Target, L-2-amino-thiazoline-4-carboxylic acid hydrolase from Alphaproteobacteria: MSKSCTNALHASAVKDRGRIYLAVFRELSHRCGEAEAISVLQSASRAHGLEVGASLAHLAPRDFRGMLNTYFLGPDSATYSPQVNEISDTCLDVQFMTCPLKDGWLEMGCSDEEVCTLLKCATAFDDAVWEAAGFDYELESWAPGKPGCCRTRLRERPAQVTEDR

Starting binder: MSFSEENYEFIAYMFEVLIEAIKKSKDKEKSDRLAESAMKILKALGSPHGPSFPSPEDFDRIIEKVKKVLDARLKN

Backbone model:
Amino acid sequence: MSKSCTNALHASAVKDRGRIYLAVFRELSHRCGEAEAISVLQSASRAHGLEVGASLAHLAPRDFRGMLNTYFLGPDSATYSPQVNEISDTCLDVQFMTCPLKDGWLEMGCSDEEVCTLLKCATAFDDAVWEAAGFDYELESWAPGKPGCCRTRLRERPAQVTEDR
Amino acid sequence: MSFSEENYEFIAYMFEVLIEAIKKSKDKEKSDRLAESAMKILKALGSPHGPSFPSPEDFDRIIEKVKKVLDARLKN
Repeated sequence: MSKSCTNALHASAVKDRGRIYLAVFRELSHRCGEAEAISVLQSASRAHGLEVGASLAHLAPRDFRGMLNTYFLGPDSATYSPQVNEISDTCLDVQFMTCPLKDGWLEMGCSDEEVCTLLKCATAFDDAVWEAAGFDYELESWAPGKPGCCRTRLRERPAQVTEDR
Repeated sequence: MSFSEENYEFIAYMFEVLIEAIKKSKDKEKSDRLAESAMKILKALGSPHGPSFPSPEDFDRIIEKVKKVLDARLKN
């Protein structure tokens, strides 16, 4: 099977996850309130991100090429059309130019505000990944009218004495 | 290779968070609303599908966990 076919199947699976994500968000918002819906989805996303980030911790503190090849250009990220804006000894800057979650939610008729809220929940995954992997990071989320989707800028985390113990 | 593994993991994490929230809540009204939402979400996920949903066996285990928590709450 070609990589093009594999990427299309993965994008379809991500859109299916988006449908589930939206159904959960709307049910919890309706019955339990929006704050509870956000809390549950962020906590679930964070738990997953901590696990993924732990698996990447061997790349800290500055293996930016390894992070690019393993995470951003890896099979789980290819459907997001990653664009490398910078890779150097001090920085890795990658923007996902598409996002099947965001695209799927817009296709389902979600408002821009609802999509932004859902992405705020989903990016708890990204926050957890970089926290657990041991990098400093900046994350810019999608906004209506802007090209592309989430942009991640990674840098070496300053040394922390307590982590050596 | 099955693409449903990512979706299964999301569902599992979500229900684990819901179950913990139900168990930790001292507010019976909030706990009951969370339990009602968990049951409605679970029923919506009950149709077997390809890679988008857990296997029937994994789904049965999720159902059993949720039912145990809900039964404990409803006996009070």

The site lies on the target's helices. It combines nonpolar residues, including Ile20, Val24, Leu28, Val40 and Ala44, with charged ones, including Asp16, Arg17, Arg19, Glu27, Arg31, Glu36 and Glu51. The binder, a miniprotein of 76 residues, faces it with two helices and a loop. All structures and binding outcomes here come from computation, and none has been measured.

## Variant 1: V17L

Problem: What happens when Val17, in the binder's first helix, becomes leucine?

Solution: Predicted affinity decreases sharply. The original valine rests against the target's Val40, Ser43 and Ala44, whereas the leucine variant has no reliable modelled placement. Both side chains are nonpolar, so the likely trouble is shape: leucine reaches farther, and the small target residues may bring the two helices too close for it. The starting binder remains the best design so far.

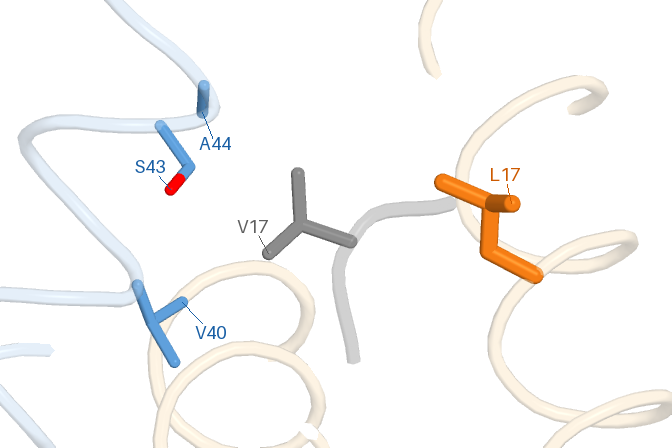
V17L, overlaid on the earlier pose near the target's Val40, Ser43 and Ala44, with the old side chain gray, the new one orange and target residues blue. Each close-up shows one of several predicted models, with close polar atoms joined by dashes; only those that persist from model to model count as bonds in the text.

## Variant 2: F3M

Problem: Near the start of the binder's first helix, how does methionine compare with Phe3?

Solution: It decreases predicted affinity. Phenylalanine lies against the target's Thr6, Leu9 and His10, but methionine finds no lasting partner, and the binder's Phe10 also loses touch with target Leu41. A broad, rigid ring probably covers this patch better than a flexible chain. Phe3 stays.

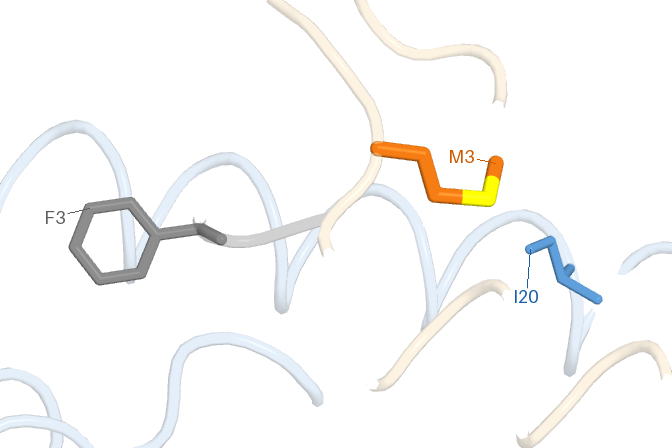
F3M, with the earlier binder overlaid on the new pose and the target's Ile20 drawn.

## Variant 3: P48M

Problem: Pro48 sits in the binder's loop. What does methionine do there?

Solution: Predicted affinity increases greatly. Proline makes no persistent contact with the target, while methionine reaches target Arg19, whose hydrocarbon stem offers a plausible nonpolar surface. Elsewhere, the binder's Asn7, Ile41 and Ser52 gain contacts with the target's Ile20, Leu28 and Ala13, respectively. Binder Phe10 loses target Leu41, and binder Ser37 loses a hydrogen bond to target Arg31.

The benefit may therefore combine the new contact with a wider resettling of the interface. P48M is carried forward in the best design so far.

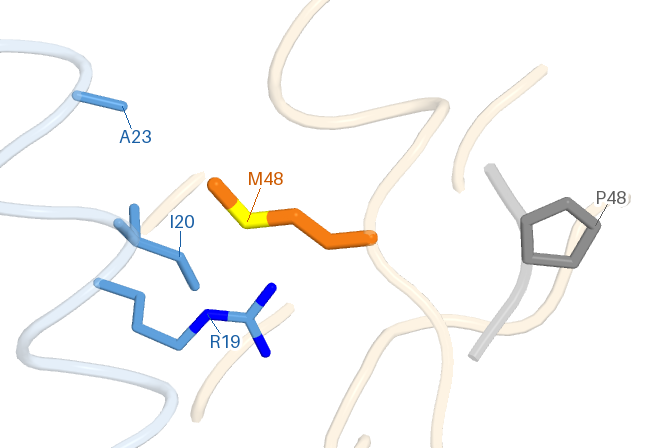
P48M, with the earlier binder overlaid on the new pose, beside the target's Arg19, Ile20 and Ala23.

## Variant 4: K30A

Problem: What follows from shortening Lys30, in the binder's second helix, to alanine?

Solution: The replacement decreases predicted affinity. Lysine forms a salt bridge with the target's Glu36, and alanine, short and uncharged, makes no regular contact with the target. Losing the charge pair is the simplest explanation. Lys30 is retained.

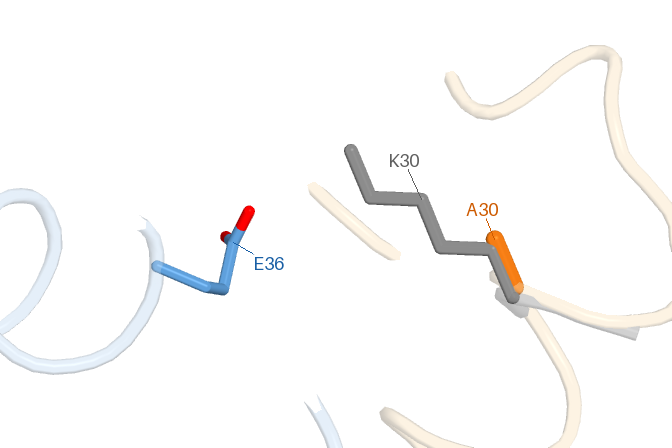
K30A and the target's Glu36.

## Variant 5: R33Q

Problem: How does the design respond to glutamine in place of Arg33, in the binder's second helix?

Solution: Predicted affinity decreases. Arginine both leans on the target's Arg31 and donates a hydrogen bond to its backbone. Glutamine keeps the touch but loses the bond, perhaps because it is shorter. The binder's Ser37 regains a hydrogen bond to target Arg31, apparently without making up the difference. Arg33 stays, and it shows that two arginines can be useful neighbours when one engages the other's backbone.

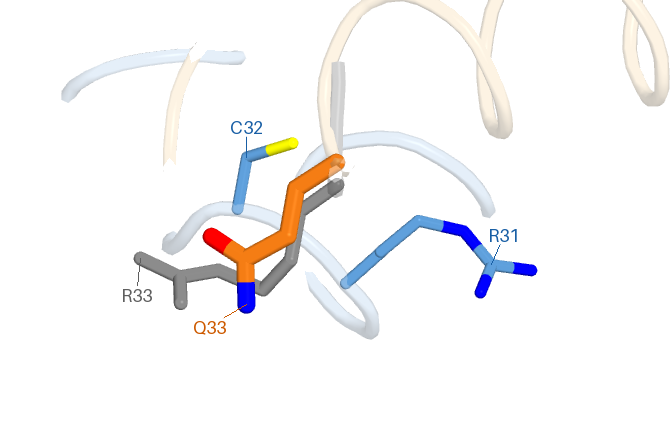
R33Q beside the target's Arg31 and Cys32.

## Variant 6: I41T

Problem: Ile41 lies farther along the binder's second helix. What is the effect of threonine?

Solution: There is a large decrease in predicted affinity. Isoleucine nestles against the target's Val24, Glu27 and Leu28; with threonine, the computation yields no trustworthy arrangement of the complex. Threonine has similar branching, but it is smaller and carries a hydroxyl group, which probably suits this largely nonpolar patch poorly. Ile41 is kept.

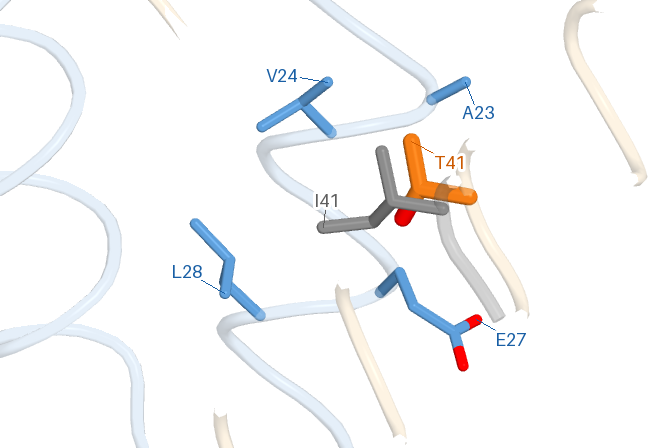
The I41T replacement near the target's Ala23, Val24, Glu27 and Leu28.

## Variant 7: L45E

Problem: What happens if Leu45, in the binder's second helix, becomes glutamate?

Solution: Predicted affinity decreases steeply. Leucine covers part of the target's Ile20, and the glutamate variant cannot be placed on the target with confidence. A carboxylate pressed against isoleucine would give up water without gaining a polar partner, a likely source of the penalty. Leu45 remains.

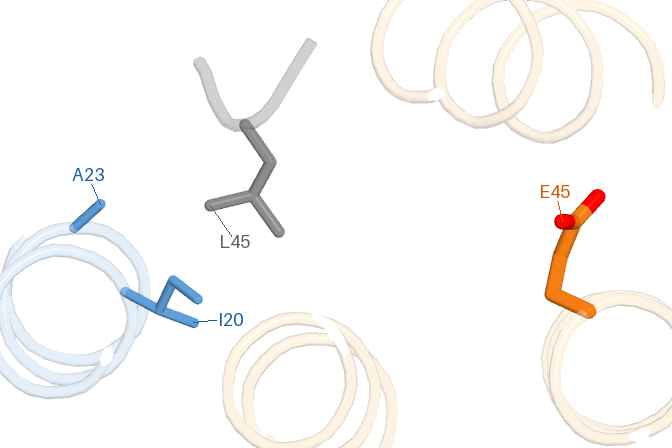
L45E, overlaid on the earlier pose, with the target's Ile20 and Ala23.

## Variant 8: S52A

Problem: Alanine is serine without its hydroxyl group. How does it fare in place of the binder's loop residue Ser52?

Solution: The variant shows a decrease in predicted affinity. Serine touches the target's Ala13 and Asp16 and forms a hydrogen bond with the latter. Alanine retains only the Ala13 contact, although binder Ser37 recovers its bond to target Arg31. The hydroxyl seems to help fasten the loop to the target's aspartate, and Ser52 is kept.

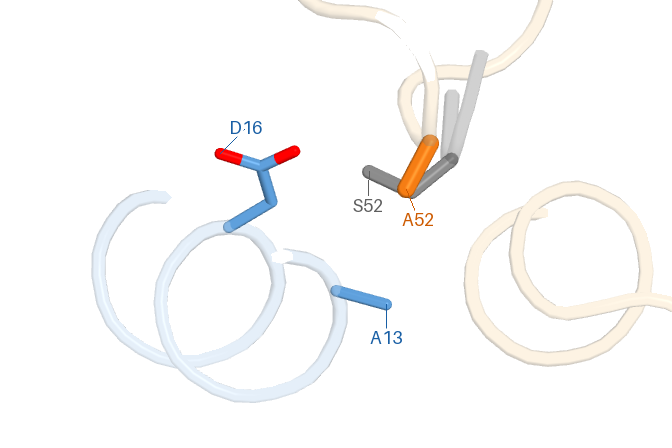
S52A next to the target's Ala13 and Asp16.

## Variant 9: F53K

Problem: What does lysine do in place of Phe53, the next residue in the binder's loop?

Solution: It decreases predicted affinity substantially. Phenylalanine lies across the target's Asp16 and Ile20. Lysine could in principle pair with the aspartate, but it holds no consistent target contact.

The binder's Asn7, Ile41 and Ser52 also lose the contacts that arrived with P48M, while binder Phe10 picks up target Leu41 and binder Met48 picks up target Ile20. The ring may thus help seat the binder as well as cover nonpolar surface. Phe53 stays.

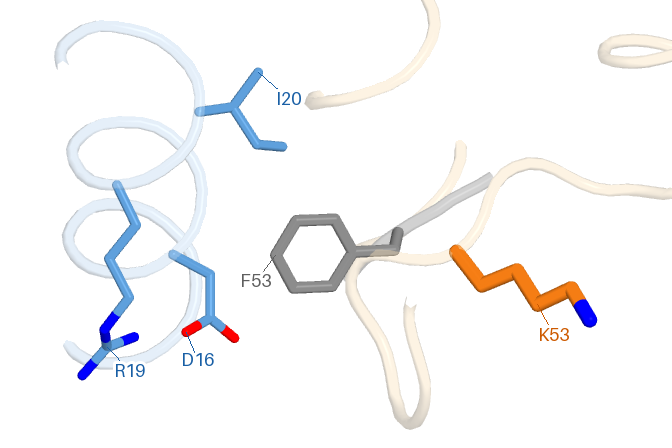
F53K with the target's Asp16, Arg19 and Ile20.

## Variant 10: Y13R

Problem: In the binder's first helix, how does arginine compare with Tyr13?

Solution: Predicted affinity increases. Tyrosine contacts the target's Ala44, Ala47 and His48 and forms a hydrogen bond with its Glu51. Arginine gives up Ala47, keeps Ala44 and His48, and makes a salt bridge to Glu51. An unfavorable approach between the binder's Glu9 and target Glu51 also disappears.

A long, positive side chain plausibly suits this spot because its stem preserves most of the packing while its tip complements the acid. Y13R joins P48M in the best design so far.

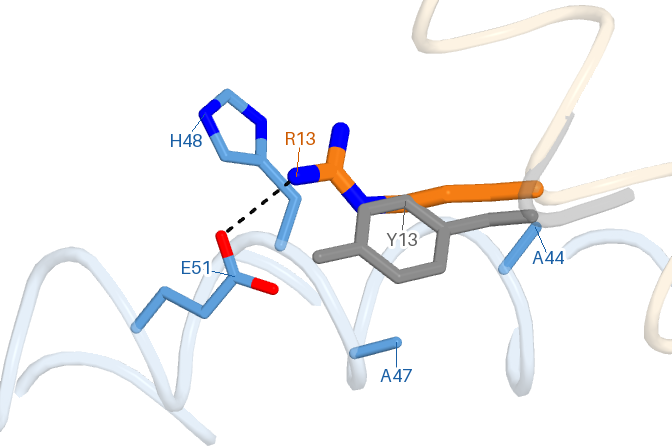
Y13R among the target's Ala44, Ala47, His48 and Glu51.

## Variant 11: F10I

Problem: What results from exchanging Phe10, in the binder's first helix, for isoleucine?

Solution: A decrease in predicted affinity follows. Phenylalanine spans the target's Arg17, Ile20 and Tyr21, while isoleucine misses Ile20. The binder's Met14 shifts its contacts, gaining the target's Ile20, Tyr21 and Leu41 and leaving its Val40. This looks like a neighbour incompletely filling the space the ring vacates. Phe10 is retained.

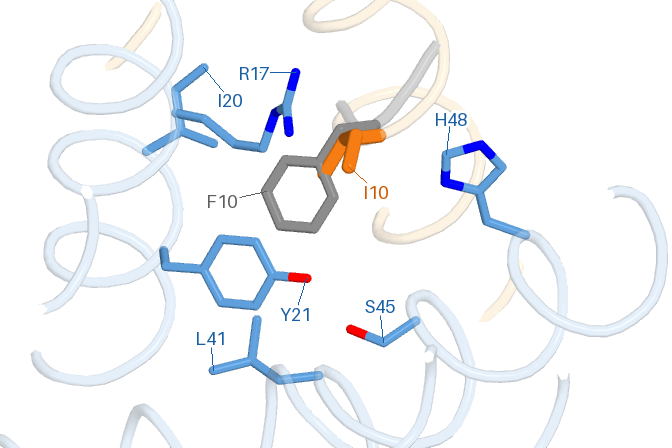
F10I with surrounding target residues, including Arg17, Ile20, Tyr21 and Leu41.

## Variant 12: K40D

Problem: What is the effect of reversing the charge of Lys40, in the binder's second helix, with aspartate?

Solution: Predicted affinity is essentially unchanged. Lysine touches the target's Glu27 and Arg31, with its positive charge close to that of the arginine. Aspartate forms a salt bridge with Arg31 but now sits near the like charge of Glu27. Meanwhile, binder Ser37 loses its contact and hydrogen bond with target Glu27 and touches target Leu28 instead. Gains and losses appear to cancel between these oppositely charged neighbours, and Lys40 stays.

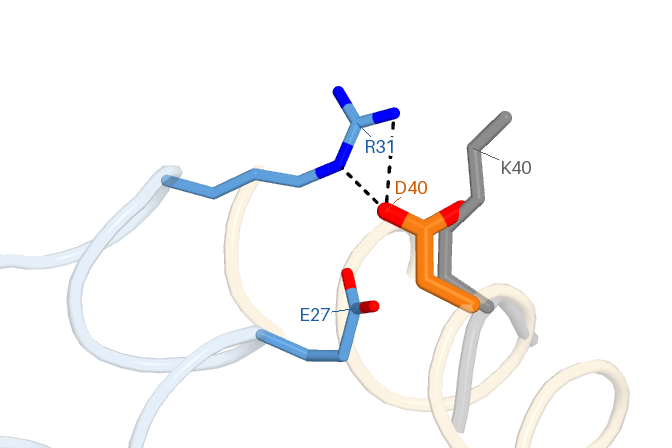
K40D beside the target's Glu27 and Arg31.

## Variant 13: F53K

Problem: With Arg13 now in the binder, how does lysine fare at its loop position 53?

Solution: Predicted affinity again decreases by a wide margin. Phenylalanine's contacts with the target's Asp16 and Ile20 vanish, and lysine establishes none that persist. This time binder Leu18 gains the target's Leu28 and Val40, while binder Met14 loses that valine. The distant changes differ between the two attempts but the local loss is the same, which points to the missing ring as the cause. Phe53 is kept.

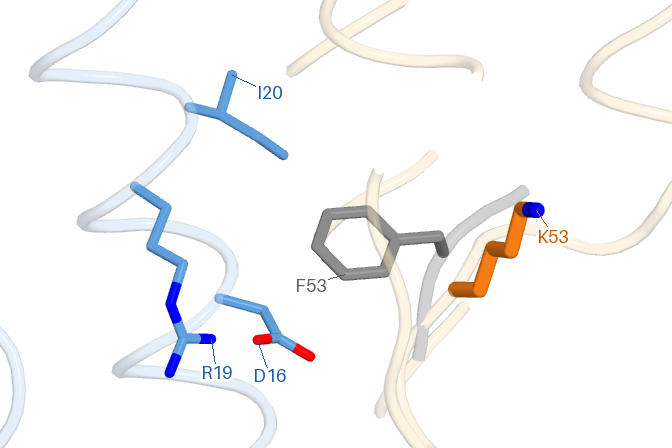
F53K in the Arg13 binder, near the target's Asp16, Arg19 and Ile20.

## Variant 14: M48F

Problem: What happens when the binder's loop residue Met48 becomes phenylalanine?

Solution: Predicted affinity holds about level. The ring keeps methionine's contact with the target's Arg19 and adds one with its Ile20. The contacts do not explain why this addition brings no gain, but the position evidently accepts either large nonpolar side chain. Met48 remains.

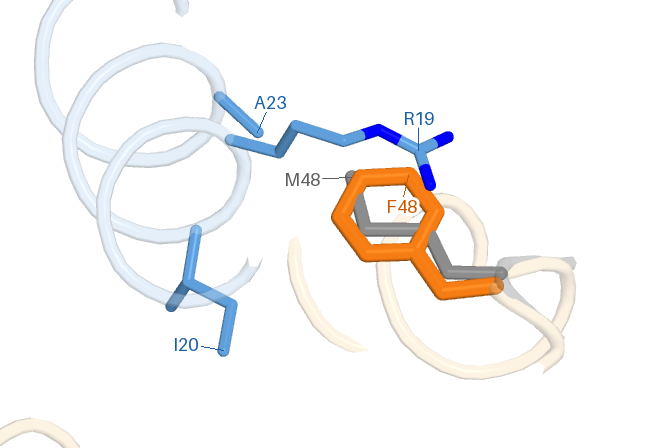
M48F alongside the target's Arg19, Ile20 and Ala23.

## Variant 15: N7D

Problem: Asparagine and aspartate are nearly the same shape. What does aspartate do in place of Asn7, in the binder's first helix?

Solution: Predicted affinity decreases drastically. Asparagine forms hydrogen bonds with the target's Arg17 and the backbone of its Ala13, and rests against its Arg17 and Ile20. The aspartate variant has no dependable modelled position, despite the prospect of pairing with arginine. Aspartate lacks the amide's hydrogen bond donor, which the backbone contact probably needs, and its charge may also be unwelcome near target Asp16. Asn7 stays.

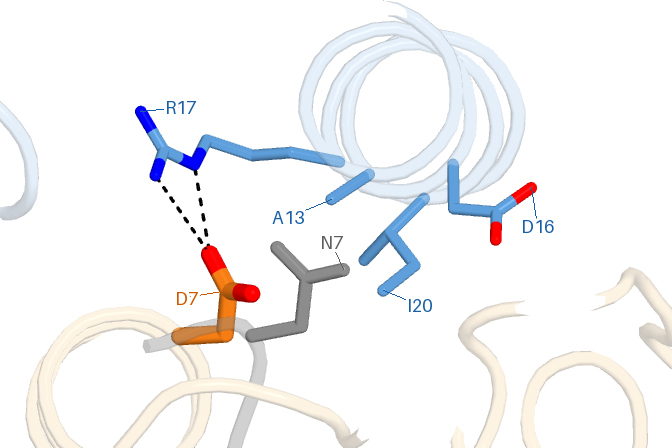
N7D with the target's Ala13, Asp16, Arg17 and Ile20.

## Variant 16: N7P

Problem: How does proline perform in place of the binder's Asn7?

Solution: It produces a large decrease in predicted affinity. Both of asparagine's hydrogen bonds are gone, and proline only grazes the target's Ile20. Binder Phe3 loses the target's Leu9, His10 and Ala13, while binder Met1 finds the target's Cys99, Leu101 and Asp126, outside the site. Proline may distort the start of the helix, and like aspartate it cannot supply the amide's bonding pattern. Asn7 is retained.

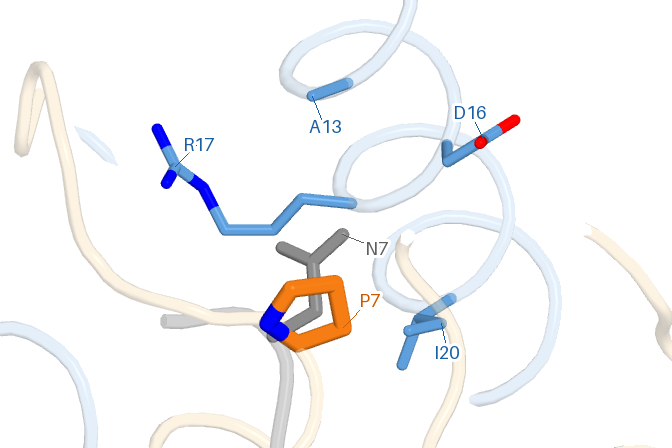
N7P near the target's Ala13, Asp16, Arg17 and Ile20.

## Variant 17: M48E

Problem: What follows from placing glutamate at Met48 in the binder's loop?

Solution: Predicted affinity decreases strongly. Glutamate trades methionine's packing against the target's Arg19 for a salt bridge with it, and binder Leu18 gains contacts with the target's Leu28 and Val40. Since methionine and phenylalanine both do much better, nonpolar cover seems more valuable here than a charge pair, which must repay the cost of shedding water. Met48 stays.

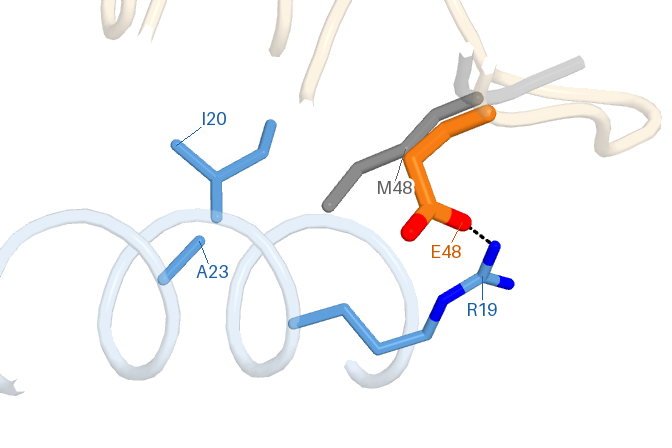
M48E beside the target's Arg19, Ile20 and Ala23.

## The resulting design

The best design overall is Y13R+P48M. Its predicted affinity is far higher than that of the starting binder, and its interface is modelled with confidence.

Final binder: MSFSEENYEFIARMFEVLIEAIKKSKDKEKSDRLAESAMKILKALGSMHGPSFPSPEDFDRIIEKVKKVLDARLKN

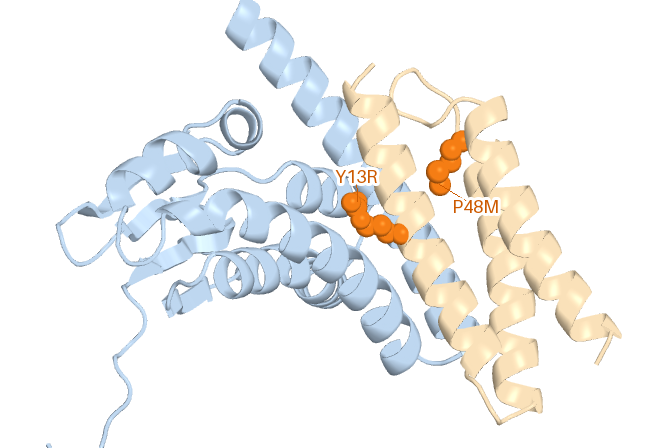
The whole final complex, with the target pale blue, the binder pale orange and the replaced side chains, Arg13 and Met48, as orange spheres.

## What this target wants

The predictions favor well-fitted nonpolar cover around the target's Ile20, Val24 and Val40. On the binder, that means phenylalanine at 10 and 53, leucine at 45, isoleucine at 41 and a compact valine at 17. They also favor phenylalanine at binder position 3, against the target's Leu9 and His10, and methionine or phenylalanine at 48, against its Arg19.

The favored polar residues have specific partners. Binder Asn7 bonds to target Arg17 and the backbone of target Ala13, binder Ser52 to target Asp16, and binder Arg33 to the backbone of target Arg31. Positive side chains at binder positions 13 and 30 complement the target's Glu51 and Glu36, while binder position 40 tolerates either lysine or aspartate.

In the binder, the predictions argue against a longer side chain at 17, a small polar one at 41, and replacing the amide at 7 with aspartate or proline. They also disfavor glutamate at 45 or 48 and lysine at 53: an opposite charge nearby on the target is not reason enough to give up a nonpolar contact.